# Side-chain replacements in a nanobody designed against a GCN5-like N-acetyltransferase

How can a small antibody domain hold a surface where acidic and basic side chains lie among aromatic rings and exposed backbone? Any polar group it buries gives up water and needs a partner in return. The target here is a GCN5-like N-acetyltransferase from Photobacterium sp., and the binder is a 122-residue nanobody (VHH). Every complex described is a model, and every outcome is predicted rather than measured.

Target sequence: MTQFTSERLLLERLVHSVSDASKAQLIAQIPSLLEADVVENLPPYFHAIDSEAKAVRWLDRMLSESELFLVRQKHGDDLMGFLFVSPDPAGEVHIGYLLGKAHWRKGYAFELLQRFISYAQTRDEWKVLIGGVEVSNTASSNLLTKLGFAPQQSSKGVVFYRYSLD

Starting nanobody: QVQLVESGGGLVQAGGSLRLSCAASGRTTSVYAMGWFRQAPGKERDIVAAINWVDGETYYADSVKGRFTISRDNAKNTVYLQMNSLKPEDTAVYYCNAARSPLYRGYEGDSWGQGTQVTVSS

Numbering is sequential along each chain and follows no antibody scheme. All replacements are in the binder, and each variant is compared with the parent, the best design up to that point.

## 1. Positions 32, 53, 99 and 105

Tyr32→Phe in CDR1, Trp53→Arg in CDR2, and Ala99→Leu and Arg105→Trp in CDR3 are together strongly disfavored by the calculation. In the parent, Tyr32 hydrogen-bonds to the backbone of target Ser66 and Glu67, Trp53 rests on target Pro89, Ala99 meets target Glu65, and Arg105 pairs with target Glu134. The variant has no reliable pose. Lost polar contacts and added bulk may both contribute.

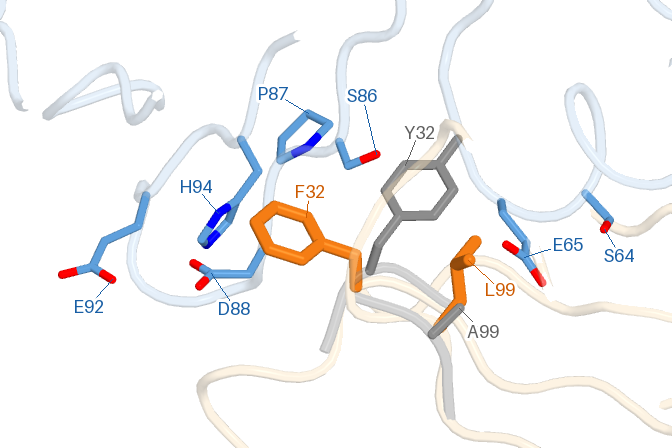
Tyr32→Phe and Ala99→Leu laid onto the parent's pose near target Glu65, Ser86 and Pro87, with old side chains gray, new ones orange and target residues blue. Only one of the repeated predictions is pictured each time, with dashes for its possible hydrogen bonds; some don't hold up in repeat predictions, and the text doesn't count them.

## 2. Positions 59 and 101

With Tyr59→Ala in CDR2 and Ser101→Thr in CDR3, the variant comes out far behind in the prediction. Tyr59 lies against target His16, Asp60 and Ser64 and hydrogen-bonds to Asp60, while Ser101 only grazes the target. No dependable complex emerges. Alanine may leave that patch uncovered, although threonine's branch could also be responsible.

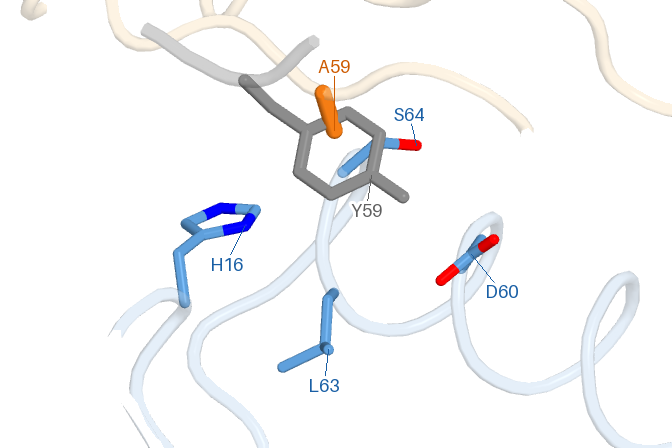
Tyr59→Ala beside target His16, Asp60, Leu63 and Ser64.

## 3. Positions 50 and 105

The calculation heavily disfavors Ala50→Gln in CDR2 combined with Arg105→Glu in CDR3. Ala50 sits at the edge of contact with target Ser64. Arg105 hydrogen-bonds to the backbone of target Glu40 and Leu42, besides pairing with Glu134. The variant's placement is uncertain, but a glutamate could be repelled by that acidic neighborhood, and glutamine needs more room than alanine.

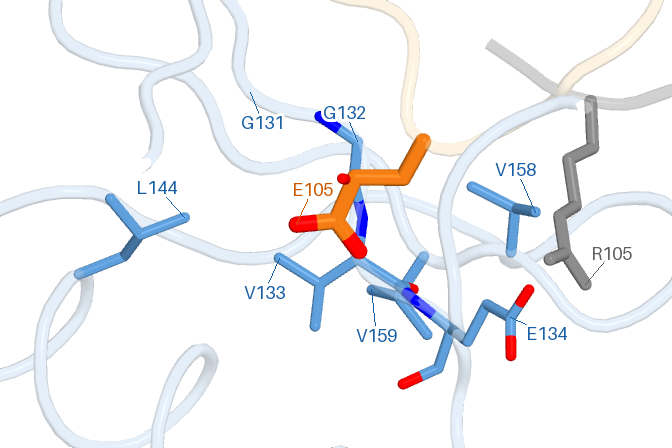
Arg105→Glu laid onto the parent's pose, with target Gly132, Val133 and Glu134.

## 4. Positions 101 and 109

Ser101→Asn and Gly109→Glu, both in CDR3, come out ahead in the prediction, and this variant becomes the parent. Where serine made only glancing contact, Asn101 hydrogen-bonds to target Ser86 and to the backbone of target Phe84 and His94. An amide both donates and accepts hydrogen bonds, which suits exposed strand backbone. Glu109 forms a salt bridge with target Lys156, where glycine had no stable contact.

Nearby, binder Arg100 gains a backbone hydrogen bond to target Ser86, and binder Pro102 and Leu103 reach target Phe46 and Tyr97, respectively. Some contacts lapse, including that of binder Glu108 with target Phe160. The gain cannot be divided between the replacements.

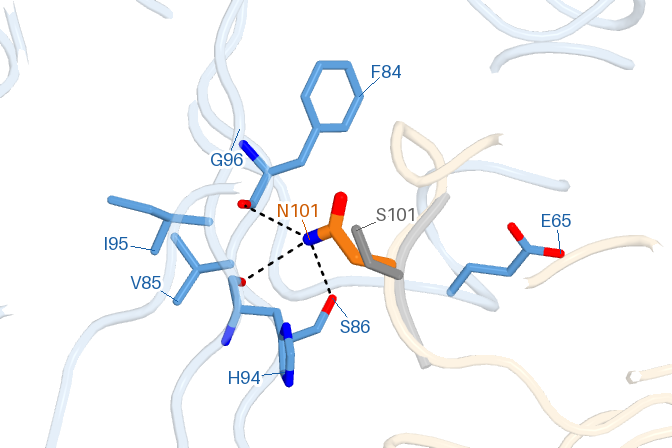
Ser101→Asn among target Phe84, Ser86 and His94.

## 5. Positions 29 and 32

The CDR1 pair Thr29→Phe and Tyr32→Phe is disfavored by the calculation. Thr29 brushes the target's Asp88–Ala90 stretch, and Phe29 finds no lasting contact. Phe32 keeps the tyrosine's packing on target Glu65–Glu67, Ser86 and Pro87 but loses the hydrogen bond to the Glu67 backbone. The missing hydroxyl is a plausible cause, though an unused ring at position 29 may also carry a cost.

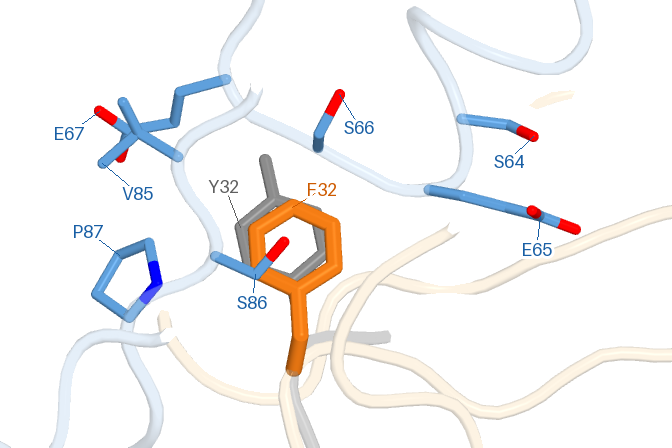
Tyr32→Phe beside target Glu65, Ser66, Glu67 and Pro87.

## 6. Positions 31 and 102

Val31→Met in CDR1 with Pro102→His in CDR3 falls far behind in the prediction. Val31 is peripheral, near target Pro89. Pro102 nestles among target Phe46, Met62, Glu65, Ser66 and Phe84, with its backbone hydrogen-bonded to target Tyr45. The variant yields no trustworthy pose. A larger, polar histidine probably fits this partly hydrophobic recess poorly, and it also lifts proline's restraint on the loop.

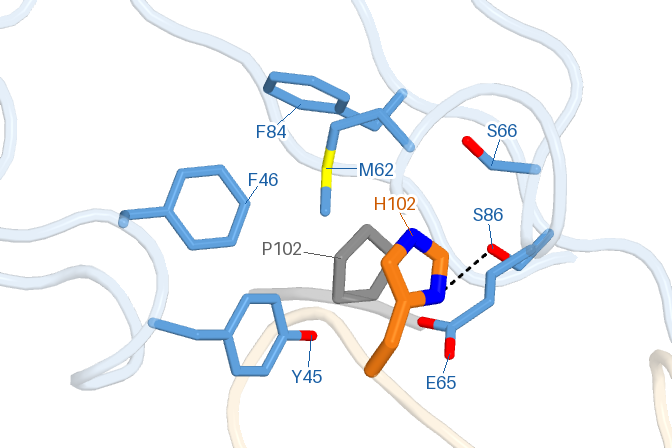
Pro102→His among target Tyr45, Phe46, Met62 and Phe84.

## 7. Positions 32 and 106

Combining Tyr32→Ser in CDR1 with Gly106→Arg in CDR3 is sharply disfavored by the calculation, which cannot settle on a complex. Serine retains a hydroxyl but lacks the ring that covers target Glu65–Glu67 and carries that hydroxyl to the backbone. Gly106 has no persistent contact, so arginine might act through loop shape or charge.

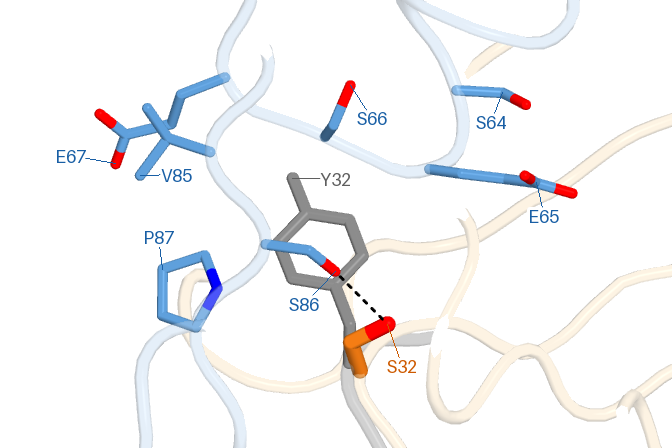
Tyr32→Ser near target Ser66, Glu67, Ser86 and Pro87.

## 8. Positions 100 and 110

Arg100→Lys and Asp110→Glu in CDR3 come out about level in the prediction, and the parent is retained. Lys100 preserves the backbone hydrogen bond to target Ser86 but gives up arginine's packing and hydrogen bonding with target His94. Glu110 loses the salt bridge that Asp110 makes with target Lys156 in this parent. These side-chain contacts appear dispensable, at least when both charges are conserved.

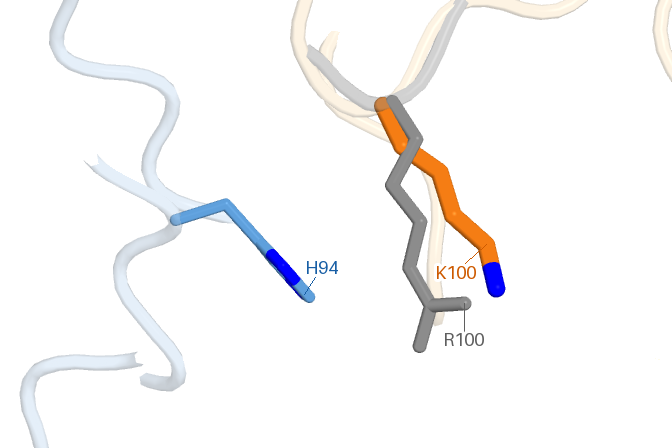
Arg100→Lys next to target His94.

## 9. Positions 31, 54, 105 and 108

A variant carrying Val31→Ile in CDR1, Val54→Ile in CDR2, and Arg105→Trp and Glu108→Asp in CDR3 comes out far behind in the prediction. Of the original residues, only Val54 is firmly engaged, against target Asp88 and Pro89. Arg105 now just skims target Pro43, Val31 is marginal, and Glu108 has no regular partner. No credible pose results. Tryptophan is the most drastic change, but the contacts do not explain the loss.

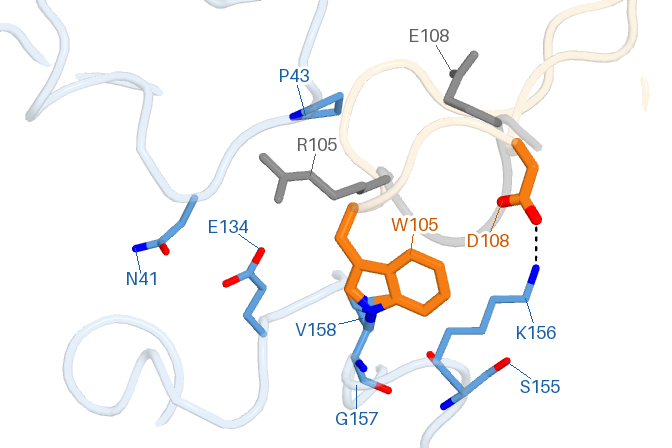
Arg105→Trp and Glu108→Asp with target Asn41, Pro43, Glu134 and Lys156.

## 10. Positions 32 and 106

Tyr32→Phe in CDR1, now paired with Gly106→Asp in CDR3, is strongly disfavored by the calculation. Phenylalanine again removes the hydroxyl available to the backbone of target Glu67, while aspartate replaces a glycine with no stable target contact. Unlike variant 5, this one has no well-defined pose, so the hydroxyl alone may not account for the size of the drop.

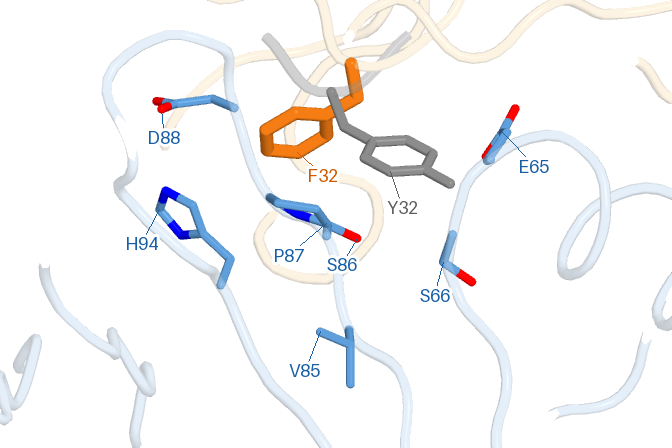
Tyr32→Phe with target Glu65, Ser66, Ser86 and Pro87.

## 11. Positions 100 and 101

The adjacent CDR3 replacements Arg100→Tyr and Asn101→Tyr leave the variant far behind in the prediction. Both original residues lie against target His94, and Asn101 supplies the hydrogen bonds to target Ser86 and the strand backbone. The modeled placement is unreliable. Neighboring aromatic rings probably crowd this spot, and tyrosine cannot reproduce the amide's bonding geometry.

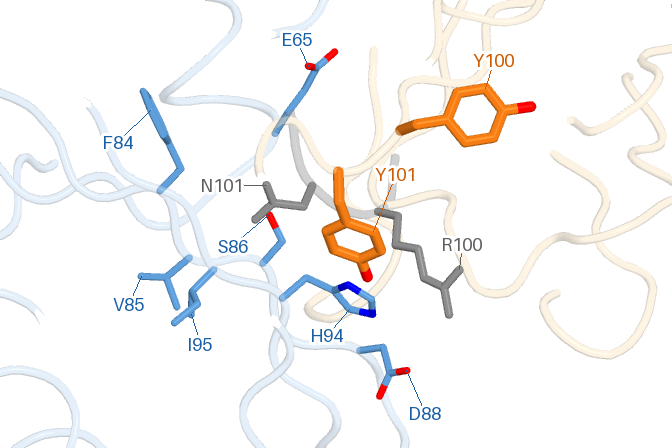
Arg100→Tyr and Asn101→Tyr near target Phe84, Ser86 and His94.

## 12. Positions 31, 54, 104 and 105

The calculation heavily disfavors Val31→Glu in CDR1 and Val54→His in CDR2 together with Tyr104→Met and Arg105→Leu in CDR3. Tyr104 packs against target His94, Gly132 and Phe160 and hydrogen-bonds to His94 and the backbone of Ile95, Ile130 and Gly132. Methionine offers neither ring nor hydroxyl. The valine replacements also put polar groups near target Asp88 and Pro89, whereas Arg105 has little contact to lose. With no convincing pose, the loss of Tyr104 is a likely but unproven cause.

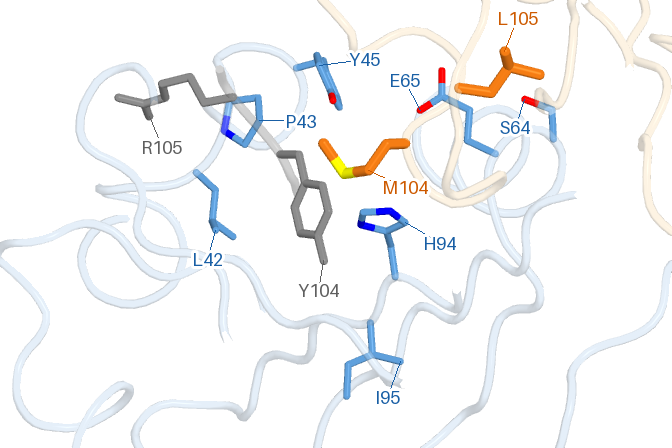
Tyr104→Met and Arg105→Leu laid onto the parent's pose, with target Pro43, His94 and Ile95.

## 13. Positions 30 and 97

Ser30→Arg in CDR1 and Asn97→His at the base of CDR3 are favored by the calculation, and both pass into the new parent. Ser30 scarcely reaches target Asp88, whereas the long, cationic Arg30 forms a salt bridge with target Glu92. His97 turns asparagine's faint contact with target Glu65 into packing. Each extends toward an acidic residue, and either or both could supply the gain.

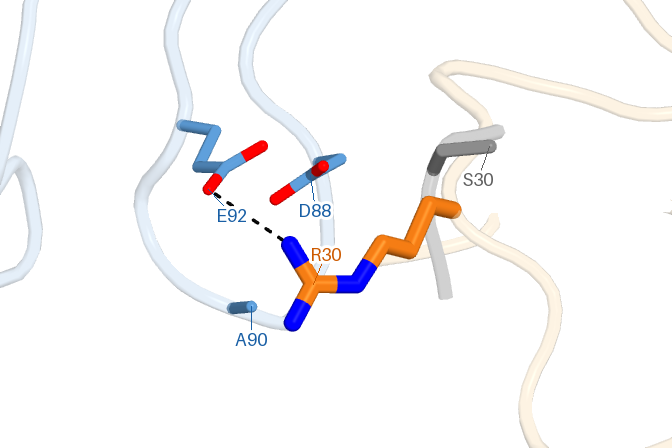
Ser30→Arg near target Asp88, Ala90 and Glu92.

## 14. Positions 102 and 105

With Pro102→Leu and Arg105→His in CDR3, the design comes out far behind in the prediction. Pro102 occupies the recess by target Phe46, Met62 and Phe84, and Arg105 pairs with target Glu134 in this parent. No pose can be assigned with confidence. Leucine is hydrophobic but lacks proline's compact ring, and the shorter, mostly neutral histidine is unlikely to keep the salt bridge.

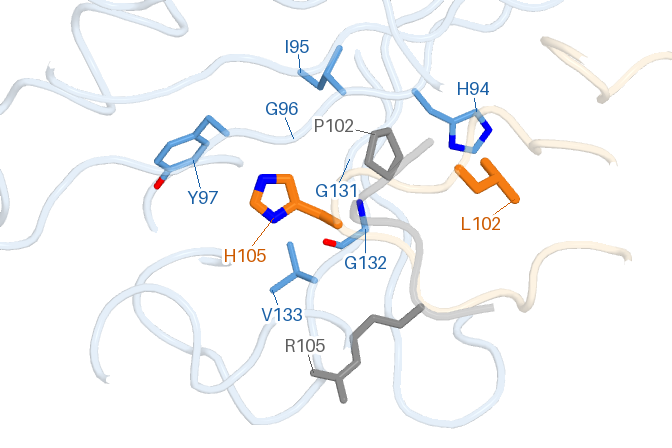
Pro102→Leu and Arg105→His laid onto the parent's pose, with target His94, Tyr97 and Gly132.

## 15. Positions 32, 50, 57 and 102

Tyr32→Ile in CDR1, Ala50→Arg and Glu57→Leu in CDR2, and Pro102→Leu in CDR3 are jointly disfavored by a wide margin in the calculation. Ile32 meets only target Asp88, abandoning the tyrosine's packing and backbone hydrogen bonds. Leu102 leaves the proline's recess for target His94, and Leu57 loses glutamate's slight contact with target Arg13. Binder Ile47 and Trp53 also lose their packing. Arg50 goes beyond alanine's light touch on target Ser64, hydrogen-bonding to it and pairing with target Glu65, but this apparently cannot offset the losses.

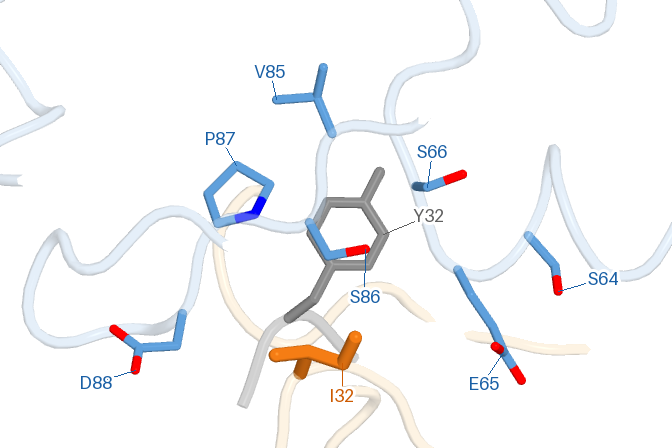
Tyr32→Ile among target Glu65, Ser66, Pro87 and Asp88.

## 16. Positions 102 and 107

Pro102→Ile and Tyr107→His in CDR3 finish far behind in the prediction. Ile102 lies against target His94 and Phe160, away from the proline's site. His107 engages target Ser155, Lys156, Val158 and Phe160, where tyrosine only brushed Ser155 and Lys156. Meanwhile, binder Arg100 loses its backbone bond to target Ser86, and binder Trp53 leaves target Pro89. The pattern suggests a displaced loop whose new contacts do not replace the old.

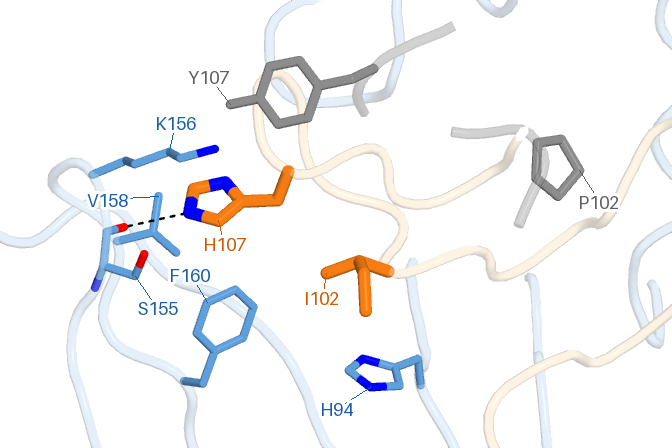
Pro102→Ile and Tyr107→His near target His94, Lys156 and Phe160, with the parent laid onto the variant's pose.

## 17. Positions 31, 59, 105 and 106

Val31→Arg in CDR1, Tyr59→Leu in CDR2, and Arg105→Ser and Gly106→Asp in CDR3 come out ahead in the prediction, and all are kept. Leu59 gives up tyrosine's contacts with target Asp60 but packs against target His16, Leu63 and Ser64, suggesting that nonpolar coverage can substitute for the hydrogen bond. Ser105 trades the salt bridge with target Glu134 for a hydrogen bond to target Glu65. Binder Ala50 now packs against target Ser64, and binder Glu57 pairs with target Arg13.

Arg31 stays peripheral, and Asp106 has no consistent contact. No replacement can be credited alone, but Arg105 is evidently not essential, and Asp106, also present in variant 10, is tolerated here.

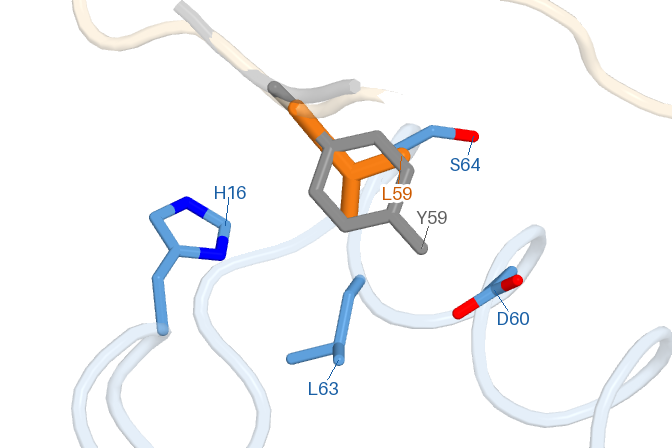
Tyr59→Leu beside target His16, Asp60, Leu63 and Ser64.

## The resulting design

Variant 17 is the best overall, combining its own replacements with those of variants 4 and 13. It comes out far ahead of the starting nanobody in the prediction, with a confidently modeled interface.

Final sequence: QVQLVESGGGLVQAGGSLRLSCAASGRTTRRYAMGWFRQAPGKERDIVAAINWVDGETLYADSVKGRFTISRDNAKNTVYLQMNSLKPEDTAVYYCHAARNPLYSDYEEDSWGQGTQVTVSS

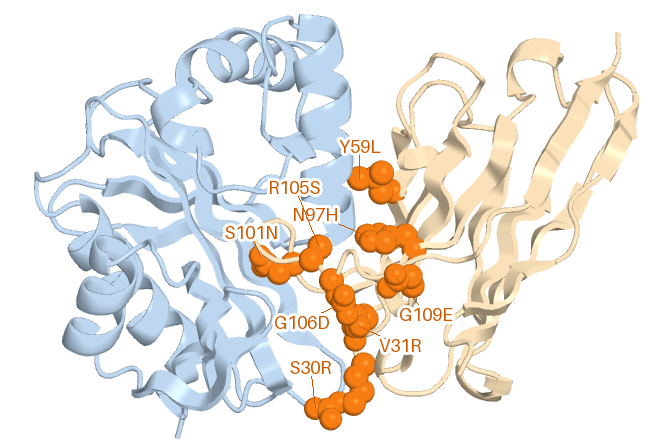
The whole final complex, with the target pale blue, the binder pale orange and side chains that differ from the start as orange spheres.

## What the predictions favor at this site

The predictions favor a closely fitted CDR3. Binder Asn101 presents a compact amide to the target's strands, and Pro102 fills the recess by target Met62 and Phe84. Leu103 supplies hydrophobic contact with target Leu42, Phe46 and Tyr97, while Tyr104 combines ring packing with hydrogen bonds to target backbone. In CDR1, position 32 appears to need both the ring and the hydroxyl of tyrosine.

Around this core, the favored design uses nonpolar side chains: binder Trp53 and Val54 on target Pro89, Leu59 by target His16 and Leu63, and framework Phe37 and Ile47 against the target helix bearing Asp60, Arg61 and Ser64. A small hydrogen-bonding residue suits binder position 105. Complementary charges complete the interface, with binder Arg30, Asp46 and Glu57 meeting target Glu92, Arg57 and Arg13, respectively.

The calculations argue against replacing binder Tyr32, Pro102 or Tyr104, putting aromatic bulk at positions 100, 101 or 105, or shrinking position 59 to alanine. These cautions are inferences, since every variant carries several replacements. New peripheral contacts seem worthwhile only when the core stays seated.